# Redesigning a helical minibinder against an AraC family regulator

The target was an AraC family transcriptional regulator from Gammaproteobacteria, possibly a single domain of it.

Target sequence: MSTITVAIVITEGFSTFHVSVPLILFGEILEGKALFSRRVCAEEPGLIWSAEGTAMRAEYGLDALAEADIVIIPFWKHIHERPSETLLSALVAAWKNGAQVVGLCLGSFVLAYTGLLDGKRAATHWEAERDFQMLFPAVHLDVNVLYVEDERISTSAGTAAALDCCLH

Starting binder: NRAFREMEEDFERSFNSLLRFYIRVLRRNGVDEDVIEKNSKLSERDARDYIREAREFFRERRRRRRRRQ

In silico complex, binder last:
């Protein structure tokens, strides 16, 4: 099995909780061999500060997205704020180069801003469905599913697992 | 920021969603189902450990801020 490169995009003010998800899942666990090569990427490499007051080092710039097999946008803080053209262009280039592109939670808004979701099926956080539809009427938002993949673009609404019941 | 409990819920939702994607990637790359199951259980355990540790970490930071340095 060849190593799969996973680019995880972070921005200033990122959520440590959301960013930790892909870090845990794509960590090296399997039989002592690295299945995944994780790369933490930011527009400006260096120390990126979380909303919780901690720092994470992004060793890569956004040009690394075009070389990745999987690109993950774990979160987006400002749904009405269009991402930089640098980030949008890097995501489009990665997708055109064959990468699977994943938007978790509100990260789906970043993918919608690229234009790549136009005419495609998508999911987003259930609390943001109205905002998503207003901003992106050309996207076929599926409110009945927890996860959608369409032409190597994956988006999720989350899960209604028993954990939600236990938390209430 | 959101309450810590809401952050835990968002983490769990995101983890479960990405776990489905993760499993499909492993299958597509020919990983045996036994190995997929073992890795998924390890990842679920690591997620639970992370939340436990994160909860304590942020409780300690809140105590320090309230004590005044």
């Amino acid at each position: 099995m060849s190593t799969i490169t996973v680019a995880i995009v972070i921005t200033e003010g990122f959520s440590t909780f959301h960013v930790s998800v892909p870090l845990i899942l794509f960590g090296e666990i399997l039989e002592g061999k690295a299945l995944f090569s994780r790369r933490v990427c930011a527009e400006e490499p260096g120390l990126i500060w979380s909303a919780e007051g901690t720092a994470m080092r992004a060793e890569y710039g956004l040009d690394a997205l075009a070389e990745a097999d999987i690109v993950i946008i774990p979160f987006w803080k400002h749904i009405h704020e269009r991402p930089s053209e640098t980030l949008l262009s890097a995501l489009v280039a990665a997708w055109k180069n064959g990468a699977q592109v994943v938007g978790l939670c509100l990260g789906s808004f970043v993918l919608a801003y690229t234009g790549l979701l136009d005419g495609k099926r998508a999911a987003t956080h259930w609390e943001a469905e109205r905002d998503f539809q207003m901003l992106f009427p050309a996207v076929h938002l599926d409110v009945n599913v927890l996860y959608v993949e369409d032409e190597r673009i994956s988006t999720s609404a989350g899960t209604a697992a028993a954990l939600d019941c236990c938390l209430h | 920021n959101r309450a810590f409990r809401e952050m835990e819920e968002d983490f769990e939702r995101s983890f479960n969603s990405l776990l489905r994607f993760y499993i499909r990637v492993l299958r597509r790359n020919g990983v045996d189902e036994d190995v997929i199951e073992k890795n998924s259980k390890l990842s679920e355990r690591d997620a639970r450990d992370y939340i436990r540790e994160a909860r304590e970490f942020f409780r300690e930071r809140r105590r320090r801020r309230r004590r005044r340095q």

The site was largely hydrophobic, running from a target helix bearing Phe17, Val21, Ile24, Leu25 and Phe26 onto strands bearing Phe36, Ile70, Ile72, Val102 and Leu104. The 69-residue binder lay against it with two helices. Every structure and outcome here came from prediction, not from an assay.

All mutations were in the binder, and target residues are identified as such. Each design was built on and compared with the current lead, initially the starting binder.

## Tryptophan in place of Phe4, tyrosine in place of Asp10, isoleucine in place of Leu19

This design came out far behind in the prediction, with no reliable pose. The original residues, all in the first helix, had rested on target Phe17, His18 and Leu25 respectively. Larger rings or a β-branched side chain may have fitted poorly there.

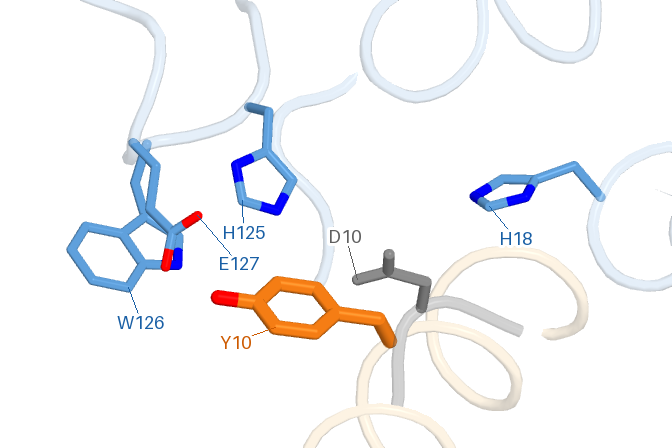
Tyrosine in place of Asp10, overlaid on the earlier pose near target His18 and Trp126, with the old side chain gray, the new one orange and target residues blue. These views use one predicted model apiece and draw its polar contacts as dashes; the text follows the consensus of the predictions, so the two can differ.

## Glutamate in place of Arg13

Predicted binding was essentially unchanged, and the lead stayed. Arg13 had formed a salt bridge with target Asp164. Glutamate instead hydrogen-bonded to target His125, kept contact with Gly158 and reached Ala160 and Ala161. One polar interaction apparently compensated for the other.

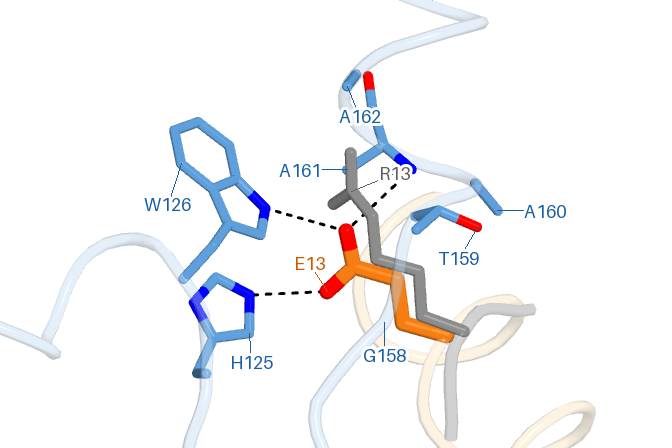
Glutamate in place of Arg13, with target His125, Gly158, Ala160 and Ala161.

## Threonine in place of Asn16, isoleucine in place of Leu18, isoleucine in place of Ala54

These mutations were predicted to diminish binding sharply, and the binder could not be placed with confidence. Leu18 had filled a pocket of target Val21, Pro22, Leu25, Phe26, Ile72 and Leu104, where even an isomer might not fit. Crowding of target Phe17 by position 54 was also possible, whereas Asn16 had been peripheral.

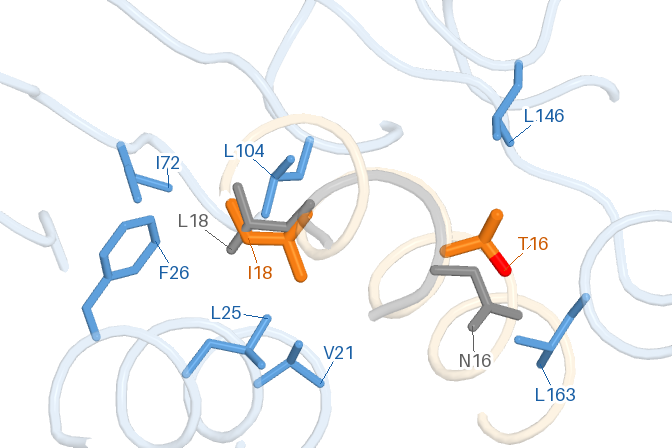
Isoleucine in place of Leu18 and threonine in place of Asn16, with target Val21, Leu25, Phe26 and Leu146.

## Methionine in place of Phe11, valine in place of Asn29, leucine in place of Tyr50

The design was predicted to bind much worse, and its pose was uncertain. Phe11 and the second helix's Tyr50 had both covered target Phe17 and Ile24, and Tyr50 had hydrogen-bonded to the backbone of target Thr16. Losing both rings probably mattered more than replacing the marginal Asn29.

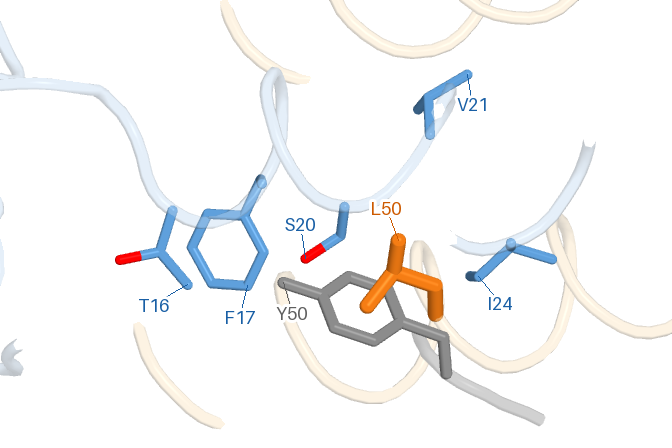
Leucine in place of Tyr50, with target Thr16, Phe17, Ser20 and Ile24.

## Serine in place of Asn16, glutamine in place of Ser17, lysine in place of Arg20

The prediction put this design level with the current lead, which was retained. All three original residues had only grazed the target. The longer Gln17 hydrogen-bonded to target Ser156 and the Ala157 backbone, while Ser16 and Lys20 made no lasting contact. Extra hydrogen bonds at this rim brought no net gain.

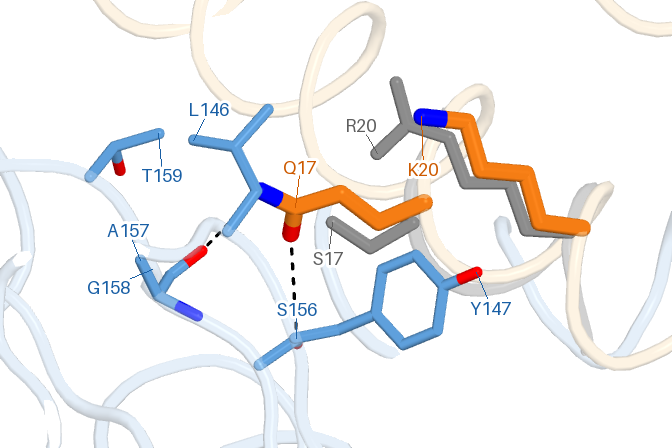
Glutamine in place of Ser17 and lysine in place of Arg20, with target Leu146, Ser156 and Ala157.

## Aspartate in place of Glu12, lysine in place of Leu26, phenylalanine in place of Tyr50

This combination was expected to reduce affinity greatly and yielded no trustworthy complex. Lysine put a charge where Leu26 had met target Phe36, and phenylalanine lacked the hydroxyl available for bonding to target Thr16. Either could have contributed, while Glu12 had hardly touched the target.

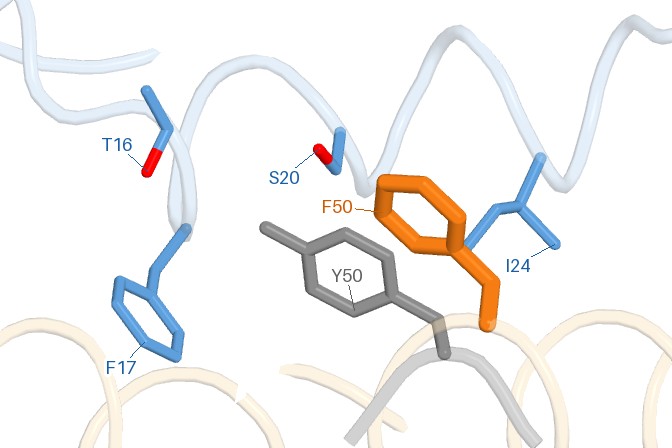
Phenylalanine in place of Tyr50, overlaid on the earlier pose beside target Thr16 and Phe17.

## Glutamine in place of Arg5, tyrosine in place of Arg24, methionine in place of Arg28

In the prediction this design fell far behind, without a dependable pose. Arg24 had lain against target Tyr147 and paired with Glu149, which Arg28 also approached. Removing positive charge beside that carboxylate was a plausible cause, since Arg5 had made no stable contact.

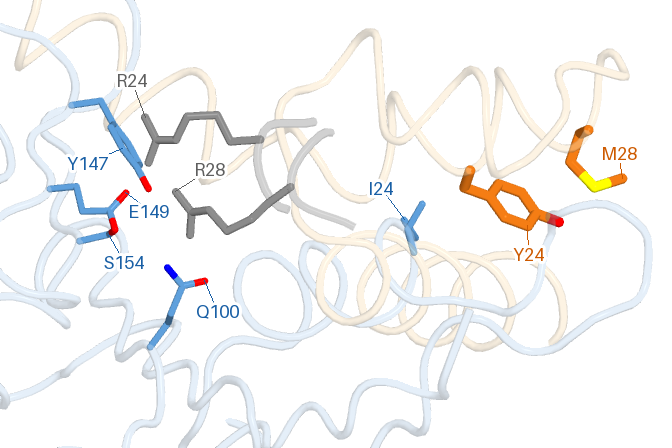
Tyrosine in place of Arg24 and methionine in place of Arg28, overlaid on the earlier pose near target Tyr147 and Glu149.

## Isoleucine in place of Tyr22, methionine in place of Ser43, lysine in place of Arg61

Much weaker binding was predicted, and the binder's position was unresolved. Tyr22 had spread its ring over target Leu25, Phe26 and Phe36, a surface isoleucine probably could not span. Ser43 and Arg61 had made only glancing contacts.

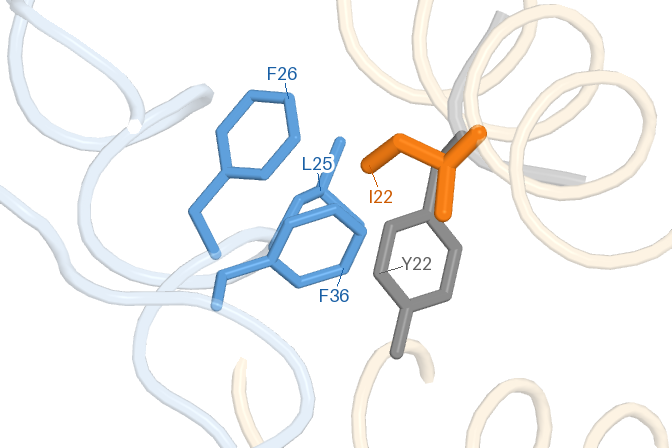
Isoleucine in place of Tyr22, with target Leu25, Phe26 and Phe36.

## Glycine in place of Leu18, valine in place of Leu19, asparagine in place of Arg61

The design was predicted to bind far worse, with no convincing pose. Glycine would have emptied the pocket that Leu18 filled and could have loosened the helix. Valine also offered less reach toward target Leu25, while Arg61 had been on the fringe.

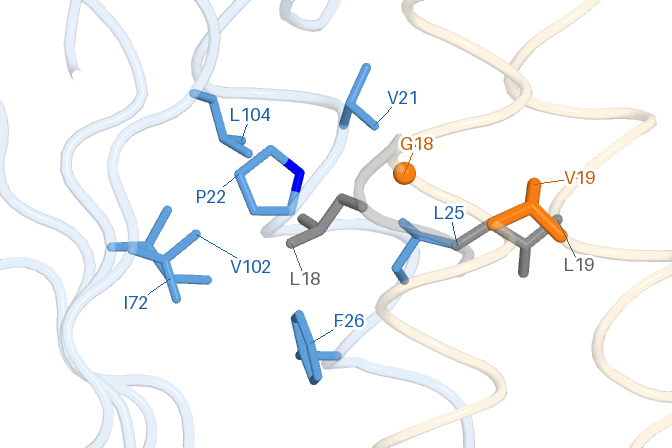
Glycine in place of Leu18 and valine in place of Leu19, with target Val21, Leu25, Ile72 and Leu104.

## Histidine in place of Phe15, valine in place of Leu18, threonine in place of Val25

Expected affinity dropped steeply, and no reliable complex emerged. Phe15 had covered target Val21 and Leu25, and Val25 had met target Phe36 and Ile70. Adding polarity at both spots while shortening residue 18 probably weakened the hydrophobic face.

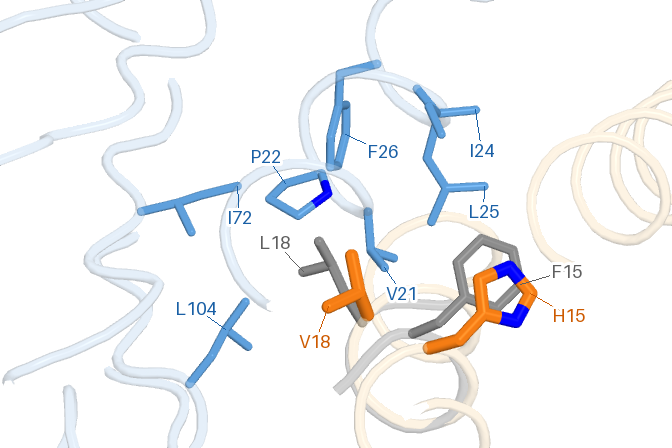
Valine in place of Leu18 and histidine in place of Phe15, with target Val21, Leu25 and Phe26.

## Arginine in place of Leu18, asparagine in place of Phe21, phenylalanine in place of Leu42

This set was predicted to diminish binding severely and left the pose in doubt. Phe21 had sat beside the Leu18 pocket, against target Phe26, Ile70, Gln100, Val102 and Tyr147. Burying charged and polar groups in these sites would likely be costly. Leu42 had only brushed target Ile29.

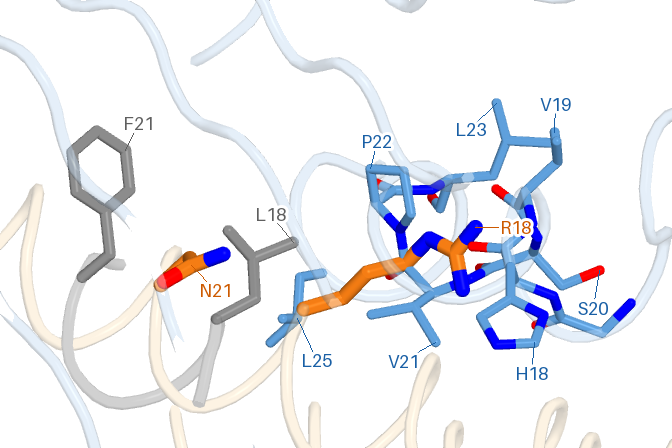
Arginine in place of Leu18 and asparagine in place of Phe21, overlaid on the earlier pose with target Val21, Pro22 and Leu25.

## Lysine in place of Ser43

This mutation was predicted to boost binding, and the design became the current lead. Serine, in the second helix, had scarcely reached target Ile24 and Leu25. Lysine lay against both and hydrogen-bonded to the backbone of target Ile24 and Glu28. Its long chain and terminal amine seemed suited to crossing a hydrophobic surface to reach carbonyl oxygens. Binder Tyr22 and Asn39 also gained hydrogen bonds to the target backbone.

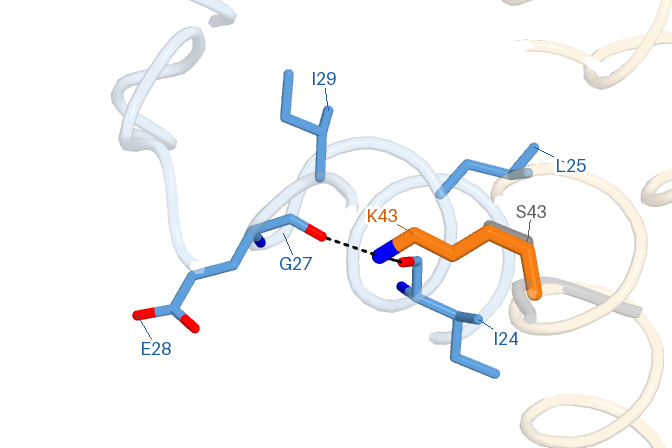
Lysine in place of Ser43, with target Ile24, Leu25 and Glu28.

## Glutamine in place of Glu8, glutamate in place of Arg13, leucine in place of Arg20

The design came out ahead in the prediction and took over as lead. The contacts did not explain why: position 8 remained free of steady contact, Glu13 loosened its hold on target Gly158, and Leu20 only skimmed target Tyr147. Glu13 alone had been neutral on the starting binder, so no single mutation could be credited.

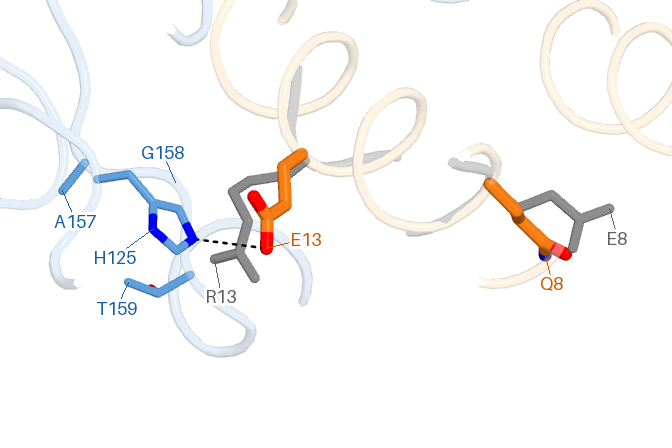
Glutamate in place of Arg13 and glutamine in place of Glu8, with target His125 and Gly158.

## Leucine in place of Phe21, asparagine in place of Arg24, isoleucine in place of Tyr50

These mutations were expected to reduce affinity substantially. Leu21 retained target Gln100 but lost Phe26, Ile70 and Val102. Asn24 gave up the hydrogen bond to target Tyr147 and the salt bridge to Glu149. Ile50 kept target Ile24 but lost Phe17 and Ser20. Each replacement appeared too short for its site.

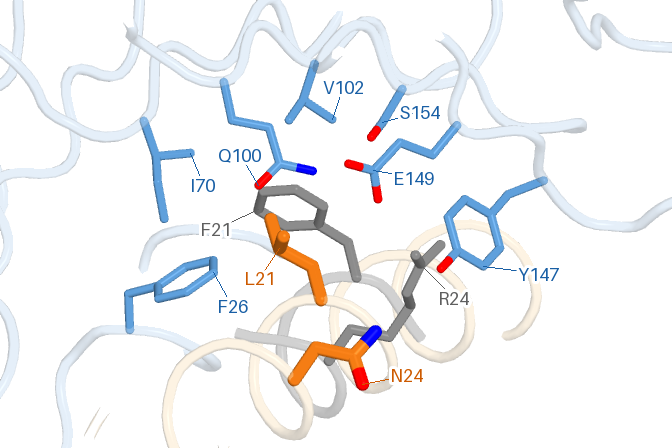
Leucine in place of Phe21 and asparagine in place of Arg24, with target Phe26, Gln100 and Glu149.

## Phenylalanine in place of Arg24, isoleucine in place of Asp46, valine in place of Ala54

The prediction placed this design far behind the current lead. Phe24 could not reproduce arginine's bonds to target Tyr147 and Glu149, the likeliest source of the loss. Ile46 gained contact with target Ile24 and Val54 stayed on target Phe17, evidently without compensating.

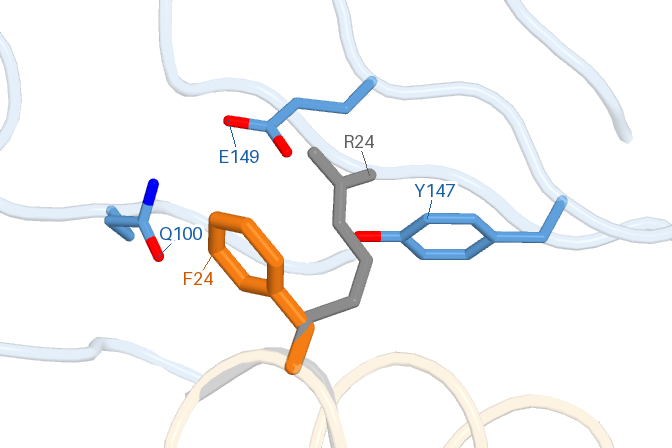
Phenylalanine in place of Arg24, with target Gln100, Tyr147 and Glu149.

## Histidine in place of Asp10, phenylalanine in place of Asn16, threonine in place of Tyr50

The design was predicted to bind considerably worse. Phe16 found a new contact with target Leu146, but His10 largely withdrew from target His18, and Thr50 reached only target Ile24. Uncovering target Phe17 and Ser20 may have outweighed the gain at the rim.

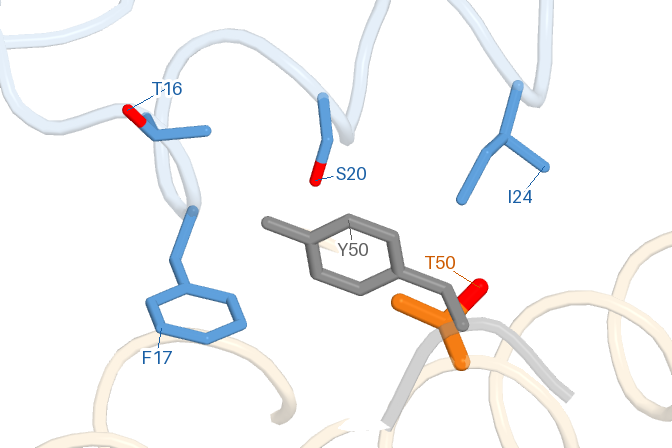
Threonine in place of Tyr50, with target Phe17, Ser20 and Ile24.

## Glycine in place of Phe21, methionine in place of Leu42, tyrosine in place of Lys43

A large loss of affinity was predicted, with no settled pose. Glycine removed the ring that had met target Phe26, Ile70 and Val102, and tyrosine removed the amine that had bonded to the backbone of target Ile24 and Glu28. Both were more likely causes than replacing the lightly engaged Leu42.

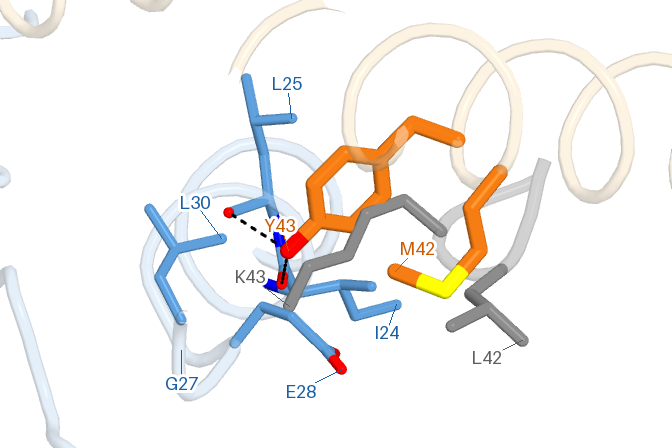
Tyrosine in place of Lys43 and methionine in place of Leu42, with target Ile24, Glu28 and Leu30.

## Phenylalanine in place of Tyr22, glutamate in place of Asp46, tryptophan in place of Tyr50

Together these were expected to enhance affinity, and they were carried forward. Phe22 lost a hydrogen bond to the target Leu25 backbone but kept the hydrophobic contacts and added target Ile29. Trp50 extended its coverage to target Thr16, while Glu46 remained peripheral. Binder Lys38 also gained a salt bridge to target Glu31. Broader aromatic packing may have helped, although the contributions could not be separated.

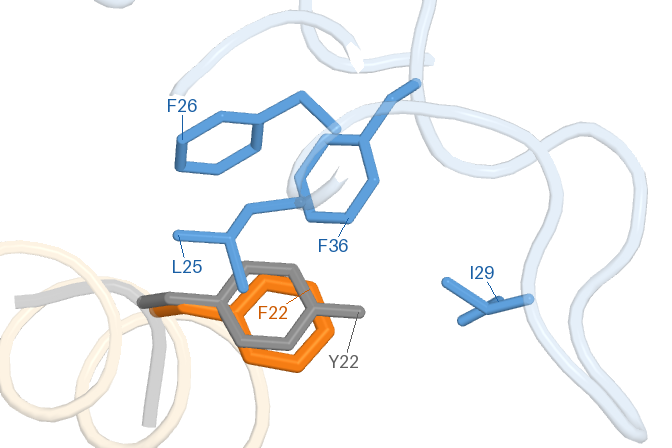
Phenylalanine in place of Tyr22, with target Leu25, Phe26, Ile29 and Phe36.

## Arginine in place of Glu13, arginine in place of Ser14, aspartate in place of Arg28

This design was predicted to bind far worse, leaving the lead unchanged. In the current lead, Glu13 had hydrogen-bonded to target His125 and Arg28 had paired with target Glu149. Both interactions disappeared, and Asp28 may have been repelled. Arg14 reached target His18 and Cys105 but gave up serine's contact with target Val21.

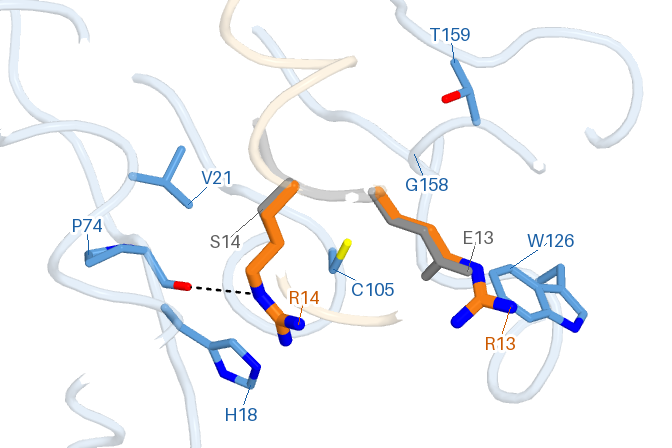
Arginine in place of both Ser14 and Glu13, with target His18, Val21, Cys105 and Gly158.

## The final design and what the target favored

The best design carried Gln8, Glu13, Leu20, Phe22, Lys43, Glu46 and Trp50. It came out far ahead of the starting binder in the prediction, with a confidently modelled interface.

Final binder: NRAFREMQEDFEESFNSLLLFFIRVLRRNGVDEDVIEKNSKLKEREARDWIREAREFFRERRRRRRRRQ

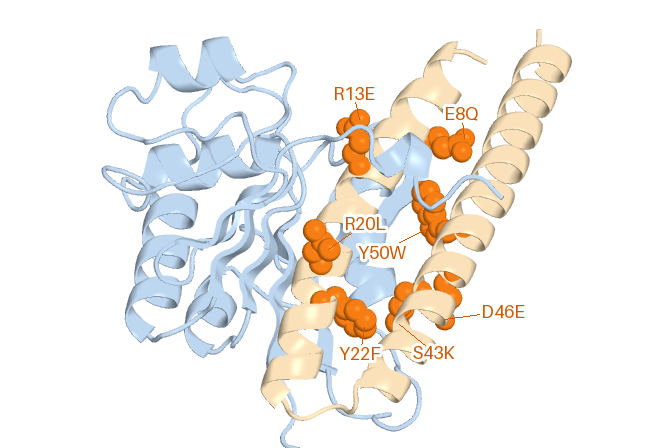
The final complex, with the target pale blue, the binder pale orange and side chains that differ from the start as orange spheres.

The predictions favored a hydrophobic core on the binder's first helix: Leu18 in the pocket by target Ile72 and Leu104, Phe21 over target Ile70 and Val102, and an aromatic residue 22, with Val25 and Leu26, against target Phe36. Binder Phe11 and Phe15 covered target Val21, and Trp50 spanned target Thr16, Phe17, Ser20 and Ile24.

Around that core, the predictions favored long, charged side chains on the binder: Lys43 reaching the backbone of target Ile24 and Glu28, and Arg24 and Arg28 facing target Glu149. Binder positions 13, 16, 17 and 20 tolerated some variation.

The predictions argued against replacing binder Leu18, shrinking Phe21, adding polarity to the core, putting anything smaller than tyrosine at position 50, or removing the positive charge at 24. Those warnings came from combined mutations and remained inferences; only Lys43 showed a predicted gain on its own.